Side-chain replacements in a nanobody against a DUF3791 domain-containing protein

The target was a DUF3791 domain-containing protein from Bacteroidaceae.

Target sequence: MDKQIRDIAYFISFCIEQYMNEKGIDENQVISIFSEHNILDYLNEHYEVLHTQSRQWLIAEIDEIINKSKKQ

Starting nanobody (VHH), numbered sequentially along the chain: EVQLLESGGGLVQAGDSLRLSCAASGRTSGVLAMGWFRQAPGKEREFVAAIIVMINLTYYADSVKGRFTISRDNAKNTVYLQMNSLKPEDTAIYYCAASNSYNWYYLDDEDGYDYWGQGTQVTVSS

Modelled complex:
Amino acid sequence: MDKQIRDIAYFISFCIEQYMNEKGIDENQVISIFSEHNILDYLNEHYEVLHTQSRQWLIAEIDEIINKSKKQ
Amino acid sequence: EVQLLESGGGLVQAGDSLRLSCAASGRTSGVLAMGWFRQAPGKEREFVAAIIVMINLTYYADSVKGRFTISRDNAKNTVYLQMNSLKPEDTAIYYCAASNSYNWYYLDDEDGYDYWGQGTQVTVSS
Repeated sequence: MDKQIRDIAYFISFCIEQYMNEKGIDENQVISIFSEHNILDYLNEHYEVLHTQSRQWLIAEIDEIINKSKKQ
Repeated sequence: EVQLLESGGGLVQAGDSLRLSCAASGRTSGVLAMGWFRQAPGKEREFVAAIIVMINLTYYADSVKGRFTISRDNAKNTVYLQMNSLKPEDTAIYYCAASNSYNWYYLDDEDGYDYWGQGTQVTVSS
């Protein structure tokens, strides 16, 4: 498996895990939320910028995307 | 539980193409990734290709890069393996596998998958 692809997969897994811990919800709930709001695609598409950001910043960014999607 | 059914195997000549299908049924809403493995006679089962179901992220073994393409039909919970420029070395039983885990770092390892199909035979004669 290509190192870049493995790194992206690891980053996405990290975001899922950190969001679980921050919100106190299980992995199925997080995956459902991320799927509904296209968060997985966002994390994959913007990996190069996002993986350098802090945990706290990433959680806030994810919450912002989710809030914008709900207003549609 | 998830059930996987492979189809499309057969006997072909070197240089031919073949497309395998893997249909998932049951509680498929929890399937996050799918992959193909193969086992040649007398050898250990080896990784071929994988796809993360919800994003455009695909993985290939070095031995098949440029010849095989994994793809997915979102509407049918079906994954395909398009095999071009087949070689006798590609002769094996091909297994479909599915994962309900978000630990996608392990998708080239059998341990990354929770469900397995029965396999379909591909035989490539010289």

All structures and outcomes here were predicted by a model, and none has been checked by experiment.

1. The first mutant changed the binder's leucine 32 to valine. Leu32, in CDR1, had packed against the target's Ile31. The replacement yielded a binder predicted to grip the target less firmly than the starting design, which remained the running best. The model could not place this mutant with confidence, so its contacts were unknown. Valine is just as nonpolar but a carbon shorter, and it may have lacked the reach to meet Ile31.

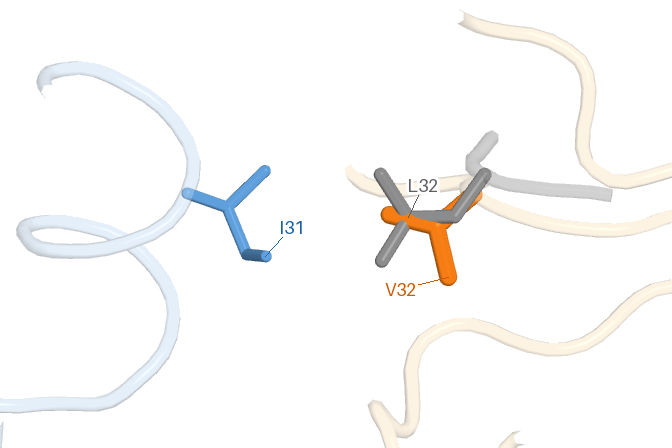
Leucine 32 to valine beside the target's Ile31, with the old side chain in gray, the new one in orange and target residues in blue. Only one of the repeated predictions is pictured each time, with dashes for its possible hydrogen bonds; the discussion ignores those that don't recur across predictions.

2. In CDR2, the binder's tyrosine 59 was changed to threonine. The tyrosine had rested on the target's Met1 and Ile5. Per the model, binding moved upward, and this mutant became the running best. Thr59 kept that packing and added a hydrogen bond to the backbone of the target's Asp2. Elsewhere, the binder's Tyr102 reached the target's Ile31 and the binder's Leu107 reached Met1, although the binder's Asp62 came close to the like-charged Asp2. Threonine probably suited the site because its methyl group can pack while its hydroxyl, held close to the main chain, bonds to the target.

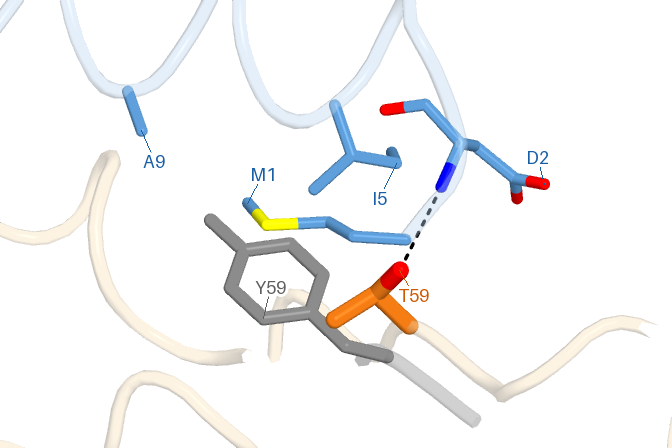
Tyrosine 59 to threonine, with the target's Met1, Asp2, Ile5 and Ala9.

3. The binder's tryptophan 104, a CDR3 residue lying against the target's Ile12, was changed to glutamine. The predicted change in binding was a large decrease, and the replacement was dropped. No reliable pose emerged. A flexible polar amide is a poor substitute for a flat ring against isoleucine, so the loss of nonpolar cover was the likely cause.

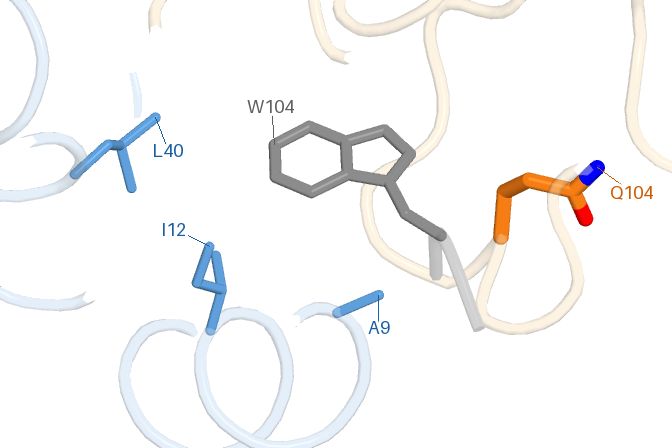
Tryptophan 104 to glutamine, with the target's Ala9, Ile12 and Leu40.

4. The binder's methionine 54 was changed to tryptophan. In the running best, this CDR2 residue touched the target's Ile31, Ser35 and Leu40. In comparison, the mutant showed a large loss of predicted affinity and was set aside. Its position on the target was uncertain. Methionine can bend to fit among neighboring side chains, whereas a broad, rigid indole may have found no room there.

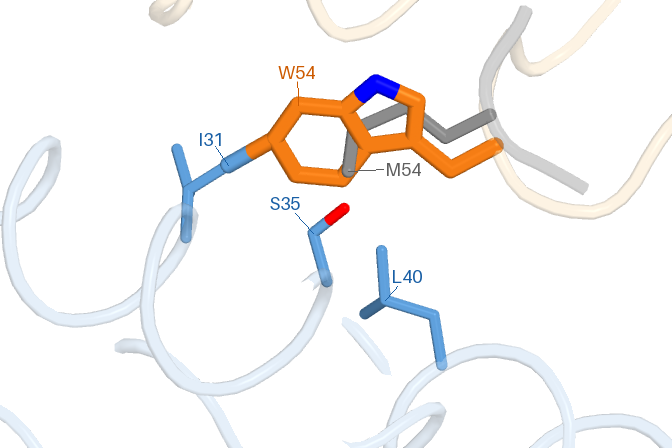
Methionine 54 to tryptophan, with the target's Ile31, Ser35 and Leu40.

5. Also in CDR2, the binder's leucine 57, which sat against the target's Ile5, was changed to arginine. This yielded a binder expected to grip far less firmly than the running best, and it was not kept. The model settled on no convincing arrangement of the two chains. Ile5 offers a hydrocarbon surface, which leucine probably matched much better than a long side chain with a charged tip.

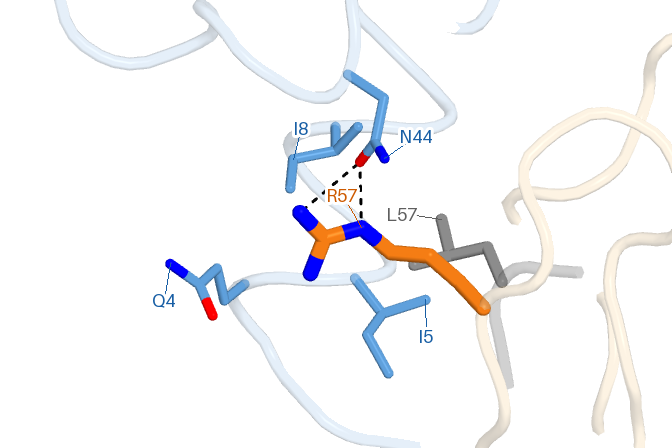
Leucine 57 to arginine, with the target's Gln4, Ile5, Ile8 and Asn44.

6. This mutant combined two CDR3 replacements, tyrosine 102 to tryptophan and tyrosine 105 to phenylalanine. The binder's Tyr102 had packed on the target's Ser13, Ile16, Glu27 and Ile31, with a backbone hydrogen bond to Ser13. Its Tyr105 had packed on the target's Ala9 and Tyr10, with a backbone hydrogen bond to Arg6. Modelled binding moved sharply downward, and neither replacement was retained. Trp102 touched Ile12, Ser13, Ile16 and Ile31 and hydrogen-bonded to Ser13, but no longer reached Glu27. Phe105 touched Ala9, Tyr10 and Ser13 but lacked the bond to Arg6. The binder's Thr59 also lost its bond to the target's Asp2, and the binder's Asp62 moved away from that residue. The new rings may have shifted how the binder sat, but this mutant could not separate their effects.

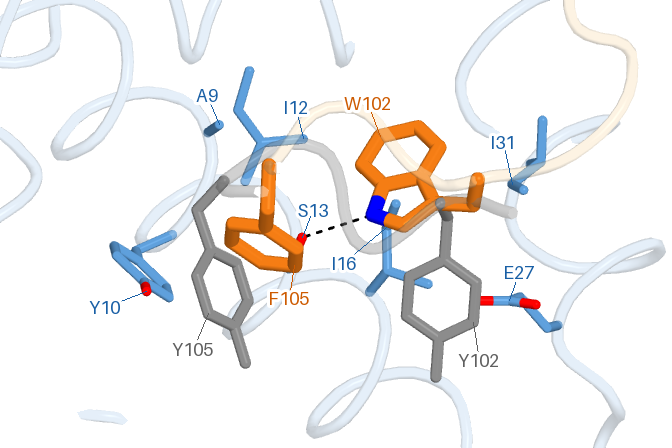
Tyrosine 102 to tryptophan and tyrosine 105 to phenylalanine, with target residues including Ala9, Tyr10, Ser13, Ile16 and Glu27.

7. The binder's tryptophan 104, still resting on the target's Ile12, was changed to tyrosine. The computed effect on binding was an increase, and the mutant, now carrying Thr59 and Tyr104, became the running best. Tyr104 packed on the target's Ala9 as well as Ile12 and made a backbone hydrogen bond to Ser13. The binder's Tyr102 traded its packing on the target's Ser13 and Ile31 for Glu17 and Met20, and the binder's Asp62 no longer lay near the target's Asp2. Together with the glutamine mutant, this suggested that the site favored an aromatic ring, and that the smaller ring let the loop settle better against the helix.

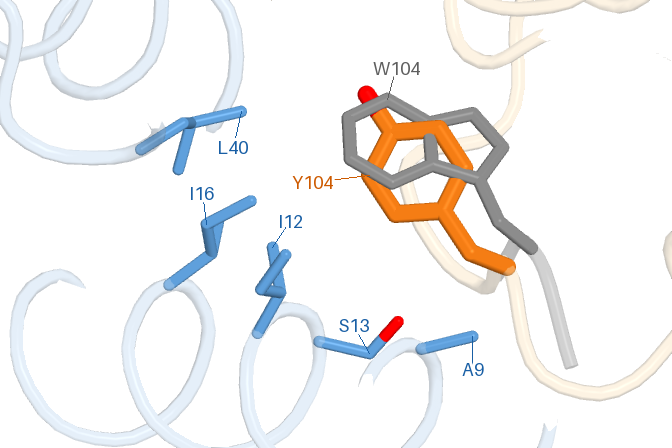
Tryptophan 104 to tyrosine, with the target's Ala9, Ile12, Ser13, Ile16 and Leu40.

8. The binder's aspartate 108 was changed to glutamine. This CDR3 residue had formed a salt bridge with the target's Arg6 and packed against Met1. Compared with the running best, the mutant showed a steep loss of predicted affinity and was discarded. It had no dependable pose. Glutamine can form hydrogen bonds but is neutral and longer than aspartate, so the missing charge pair with Arg6 was a plausible explanation.

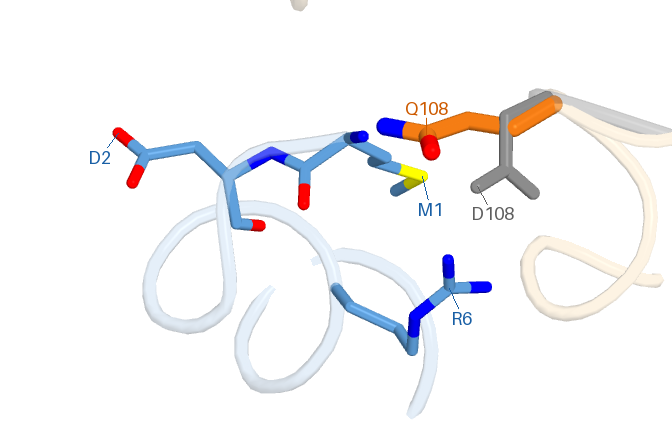
Aspartate 108 to glutamine, overlaid on the earlier design's pose, with the target's Met1, Asp2 and Arg6.

9. The binder's tyrosine 102 was changed to tryptophan, this time alone. The tyrosine now lay against the target's Ile16, Glu17, Met20 and Glu27 and kept its backbone hydrogen bond to Ser13. The replacement yielded a binder predicted to hold the target much less firmly, so Tyr102 stayed. The model gave no trustworthy placement. Tyrosine's ring and hydroxyl may have fitted this mixed nonpolar and acidic patch in a way the wider indole could not. Tryptophan could therefore have accounted for the loss in mutant 6, though the background differed and Phe105 was never tried alone.

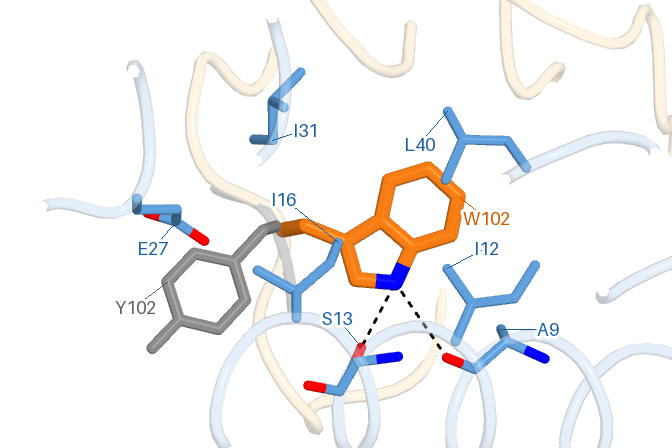
Tyrosine 102 to tryptophan, with target residues including Ile12, Ser13, Ile16, Glu27 and Ile31.

10. The binder's leucine 107, in CDR3, was changed to alanine. Its only target partner had been Met1. Per the model, binding moved far downward, and the running best was unchanged. The mutant could not be confidently positioned. Removing so peripheral a contact did not readily explain so large a drop, and the leucine may also have supported the shape of CDR3.

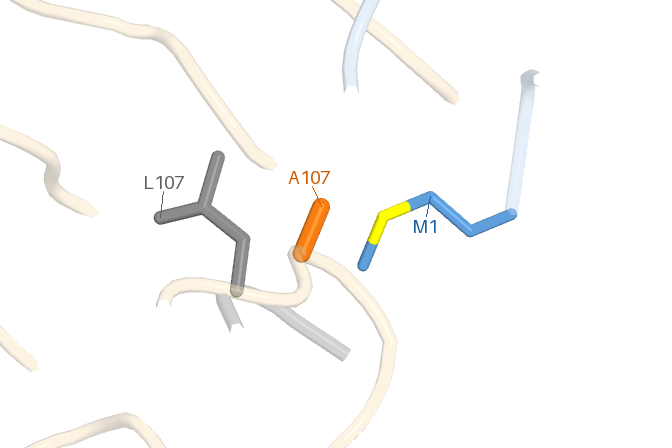
Leucine 107 to alanine, with the target's Met1.

11. The binder's isoleucine 55 was changed to serine, together with asparagine 100 to histidine. Ile55, in CDR2, had packed on the target's Leu40, Asp41 and Asn44, while Asn100, in CDR3, only grazed the target's Glu27. The predicted change in binding was a large decrease, and both replacements were dropped. The pose was unresolved. A small polar serine would probably leave Leu40 poorly covered, but a contribution from the histidine could not be excluded.

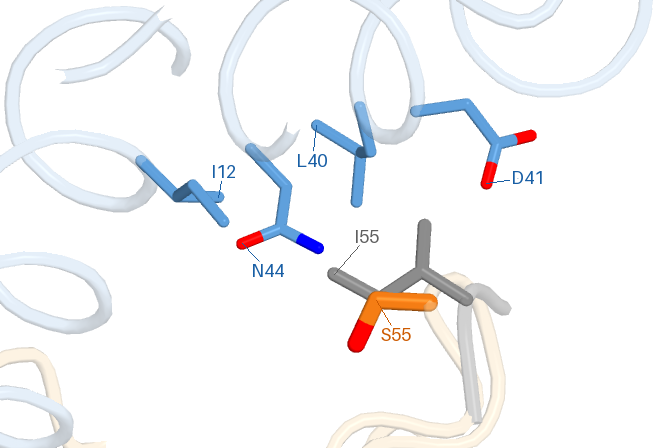
Isoleucine 55 to serine, overlaid on the earlier design's pose, with the target's Ile12, Leu40, Asp41 and Asn44.

12. This mutant paired methionine 54 to asparagine with asparagine 100 to arginine. The binder's Met54 had packed on the target's Ile31, Ser35 and Leu40, and its Asn100 had only brushed the target's Glu27. In comparison to the running best, the mutant showed a large loss of computed affinity and was not carried forward. Asn54 hydrogen-bonded to Ser35 but lost the methionine's packing, and Arg100 made no consistent contact, even with the oppositely charged Glu27. The binder's Tyr102 exchanged the target's Glu17 for Ser13. An exposed hydrogen bond may have been poor compensation for nonpolar packing, although neither replacement was isolated.

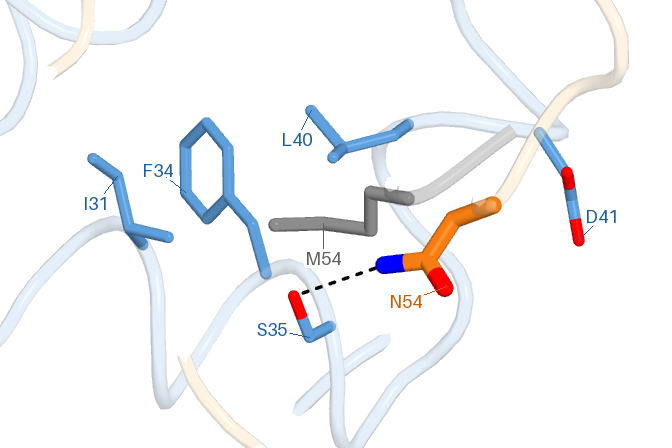
Methionine 54 to asparagine, with the target's Ile31, Phe34, Ser35, Leu40 and Asp41.

13. The binder's asparagine 103, a CDR3 residue in marginal contact with the target's Ser13, was changed to leucine. This yielded a binder expected to grip more firmly, and it became the running best, with Leu103 joining Thr59 and Tyr104. The leucine itself still hardly touched Ser13, but its neighbors shifted. The binder's Tyr102, Tyr104 and Tyr105 gained packing on the target's Ser13, Leu40 and Ala9, respectively. Packing was lost between the binder's Met54, Tyr102 and Tyr105 and the target's Ile31, Glu17 and Arg6, in the same order. The benefit was probably indirect, arising from how the loop presented its rings.

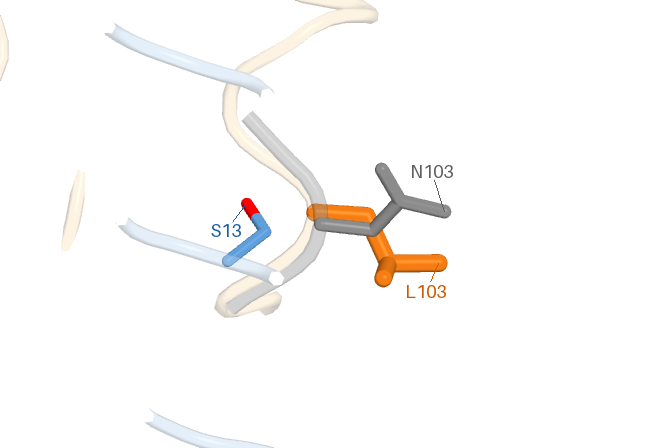
Asparagine 103 to leucine, with the target's Ser13.

14. The binder's leucine 57, still packed against the target's Ile5, was changed to serine. Modelled binding moved steeply downward relative to the running best, and the leucine was retained. No confident complex was obtained. A small polar residue and a long charged one had now both fared badly here, which pointed to a need for nonpolar bulk against Ile5.

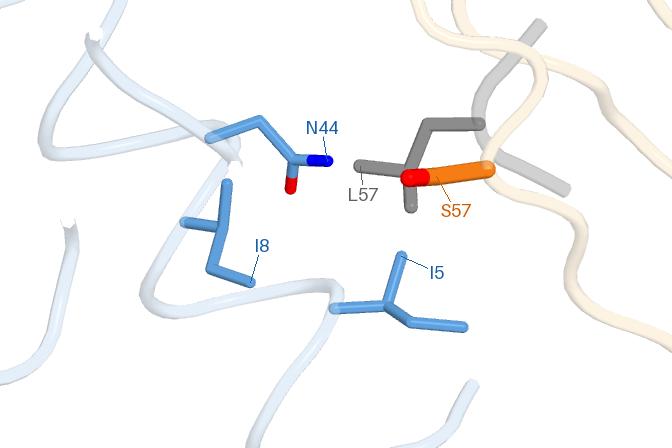
Leucine 57 to serine, with the target's Ile5, Ile8 and Asn44.

15. The binder's leucine 32 was changed to glutamate, along with aspartate 108 to histidine. Leu32 had packed on the target's Ile31. Asp108 had formed the salt bridge with the target's Arg6, packed on Met1 and hydrogen-bonded to the Met1 backbone. The computed change in binding was a large decrease, and the pair was rejected. The model could not seat the mutant reliably. Glutamate would put a charge against a nonpolar residue, and histidine would remove the negative partner of Arg6. Either could have been responsible, consistent with the earlier single replacements at both positions.

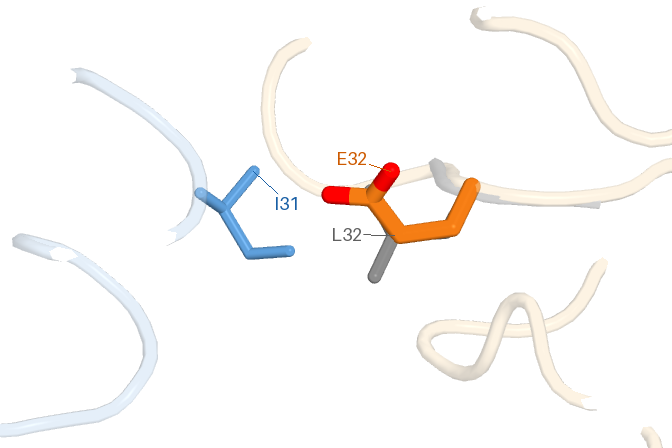
Leucine 32 to glutamate, overlaid on the earlier design's pose, with the target's Ile31.

16. In CDR3, the binder's tyrosine 106 was changed to leucine and glycine 112 to alanine. Neither residue had been in consistent contact with the target. In comparison to the running best, the mutant showed a gain in predicted affinity and took its place. The new residues made no lasting target contact either, and the binder's Leu107 lost its packing on the target's Met1, so the contacts did not explain the gain. Alanine restricts the backbone more than glycine and might have steadied the loop, but neither replacement could be credited alone.

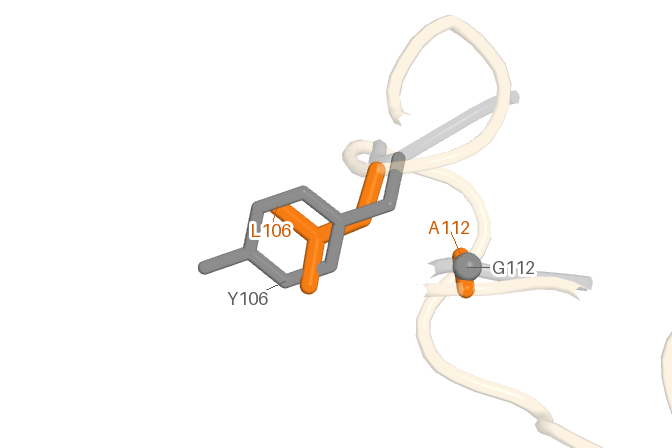
Tyrosine 106 to leucine and glycine 112 to alanine, with no target residue near enough to be drawn.

Mutant 16 was the best design overall, with a confidently modelled interface and far better predicted binding than the start. It carried tyrosine 59 to threonine, asparagine 103 to leucine, tryptophan 104 to tyrosine, tyrosine 106 to leucine and glycine 112 to alanine.

Final sequence: EVQLLESGGGLVQAGDSLRLSCAASGRTSGVLAMGWFRQAPGKEREFVAAIIVMINLTTYADSVKGRFTISRDNAKNTVYLQMNSLKPEDTAIYYCAASNSYLYYLLDDEDAYDYWGQGTQVTVSS

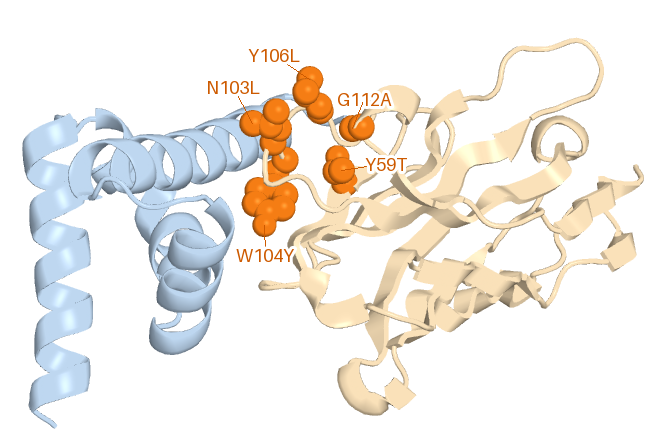
The final complex, with the target in pale blue, the binder in pale orange and the side chains that differ from the start as orange spheres.

The predictions favored aromatic CDR3 side chains along the target's helical face. The binder's Tyr102 covered Ser13, Ile16, Met20 and Glu27, Tyr104 covered Ala9, Ile12 and Leu40, and Tyr105 covered Ala9, Tyr10 and Ser13. Backbone hydrogen bonds to the target's Ser13 and Arg6 accompanied this packing. Tyrosine was preferred to tryptophan at both 102 and 104.

Beside these rings, the predictions favored medium-sized nonpolar residues. The binder's Leu32 met the target's Ile31, Met54 met Ser35 and Leu40, and Leu57 met Ile5 and Ile8. Its Ile55 lay on Leu40, Asp41 and Asn44, though it was only ever replaced as part of a pair.

Near the start of the target chain, the model favored specific polar partners: the binder's Asp108 for Arg6 and Thr59 for the Asp2 backbone. In the final complex, the binder's framework Lys65 also formed a salt bridge with Asp2. Residues with little or no target contact mattered too, with Leu103, the Leu106 and Ala112 pair and the original Leu107 all favored, perhaps for shaping CDR3.

On these predictions, the changes to avoid were polar or charged residues on the nonpolar patches, tryptophan at binder positions 54 and 102, shorter side chains at 32 and 107, and loss of the negative charge facing the target's Arg6.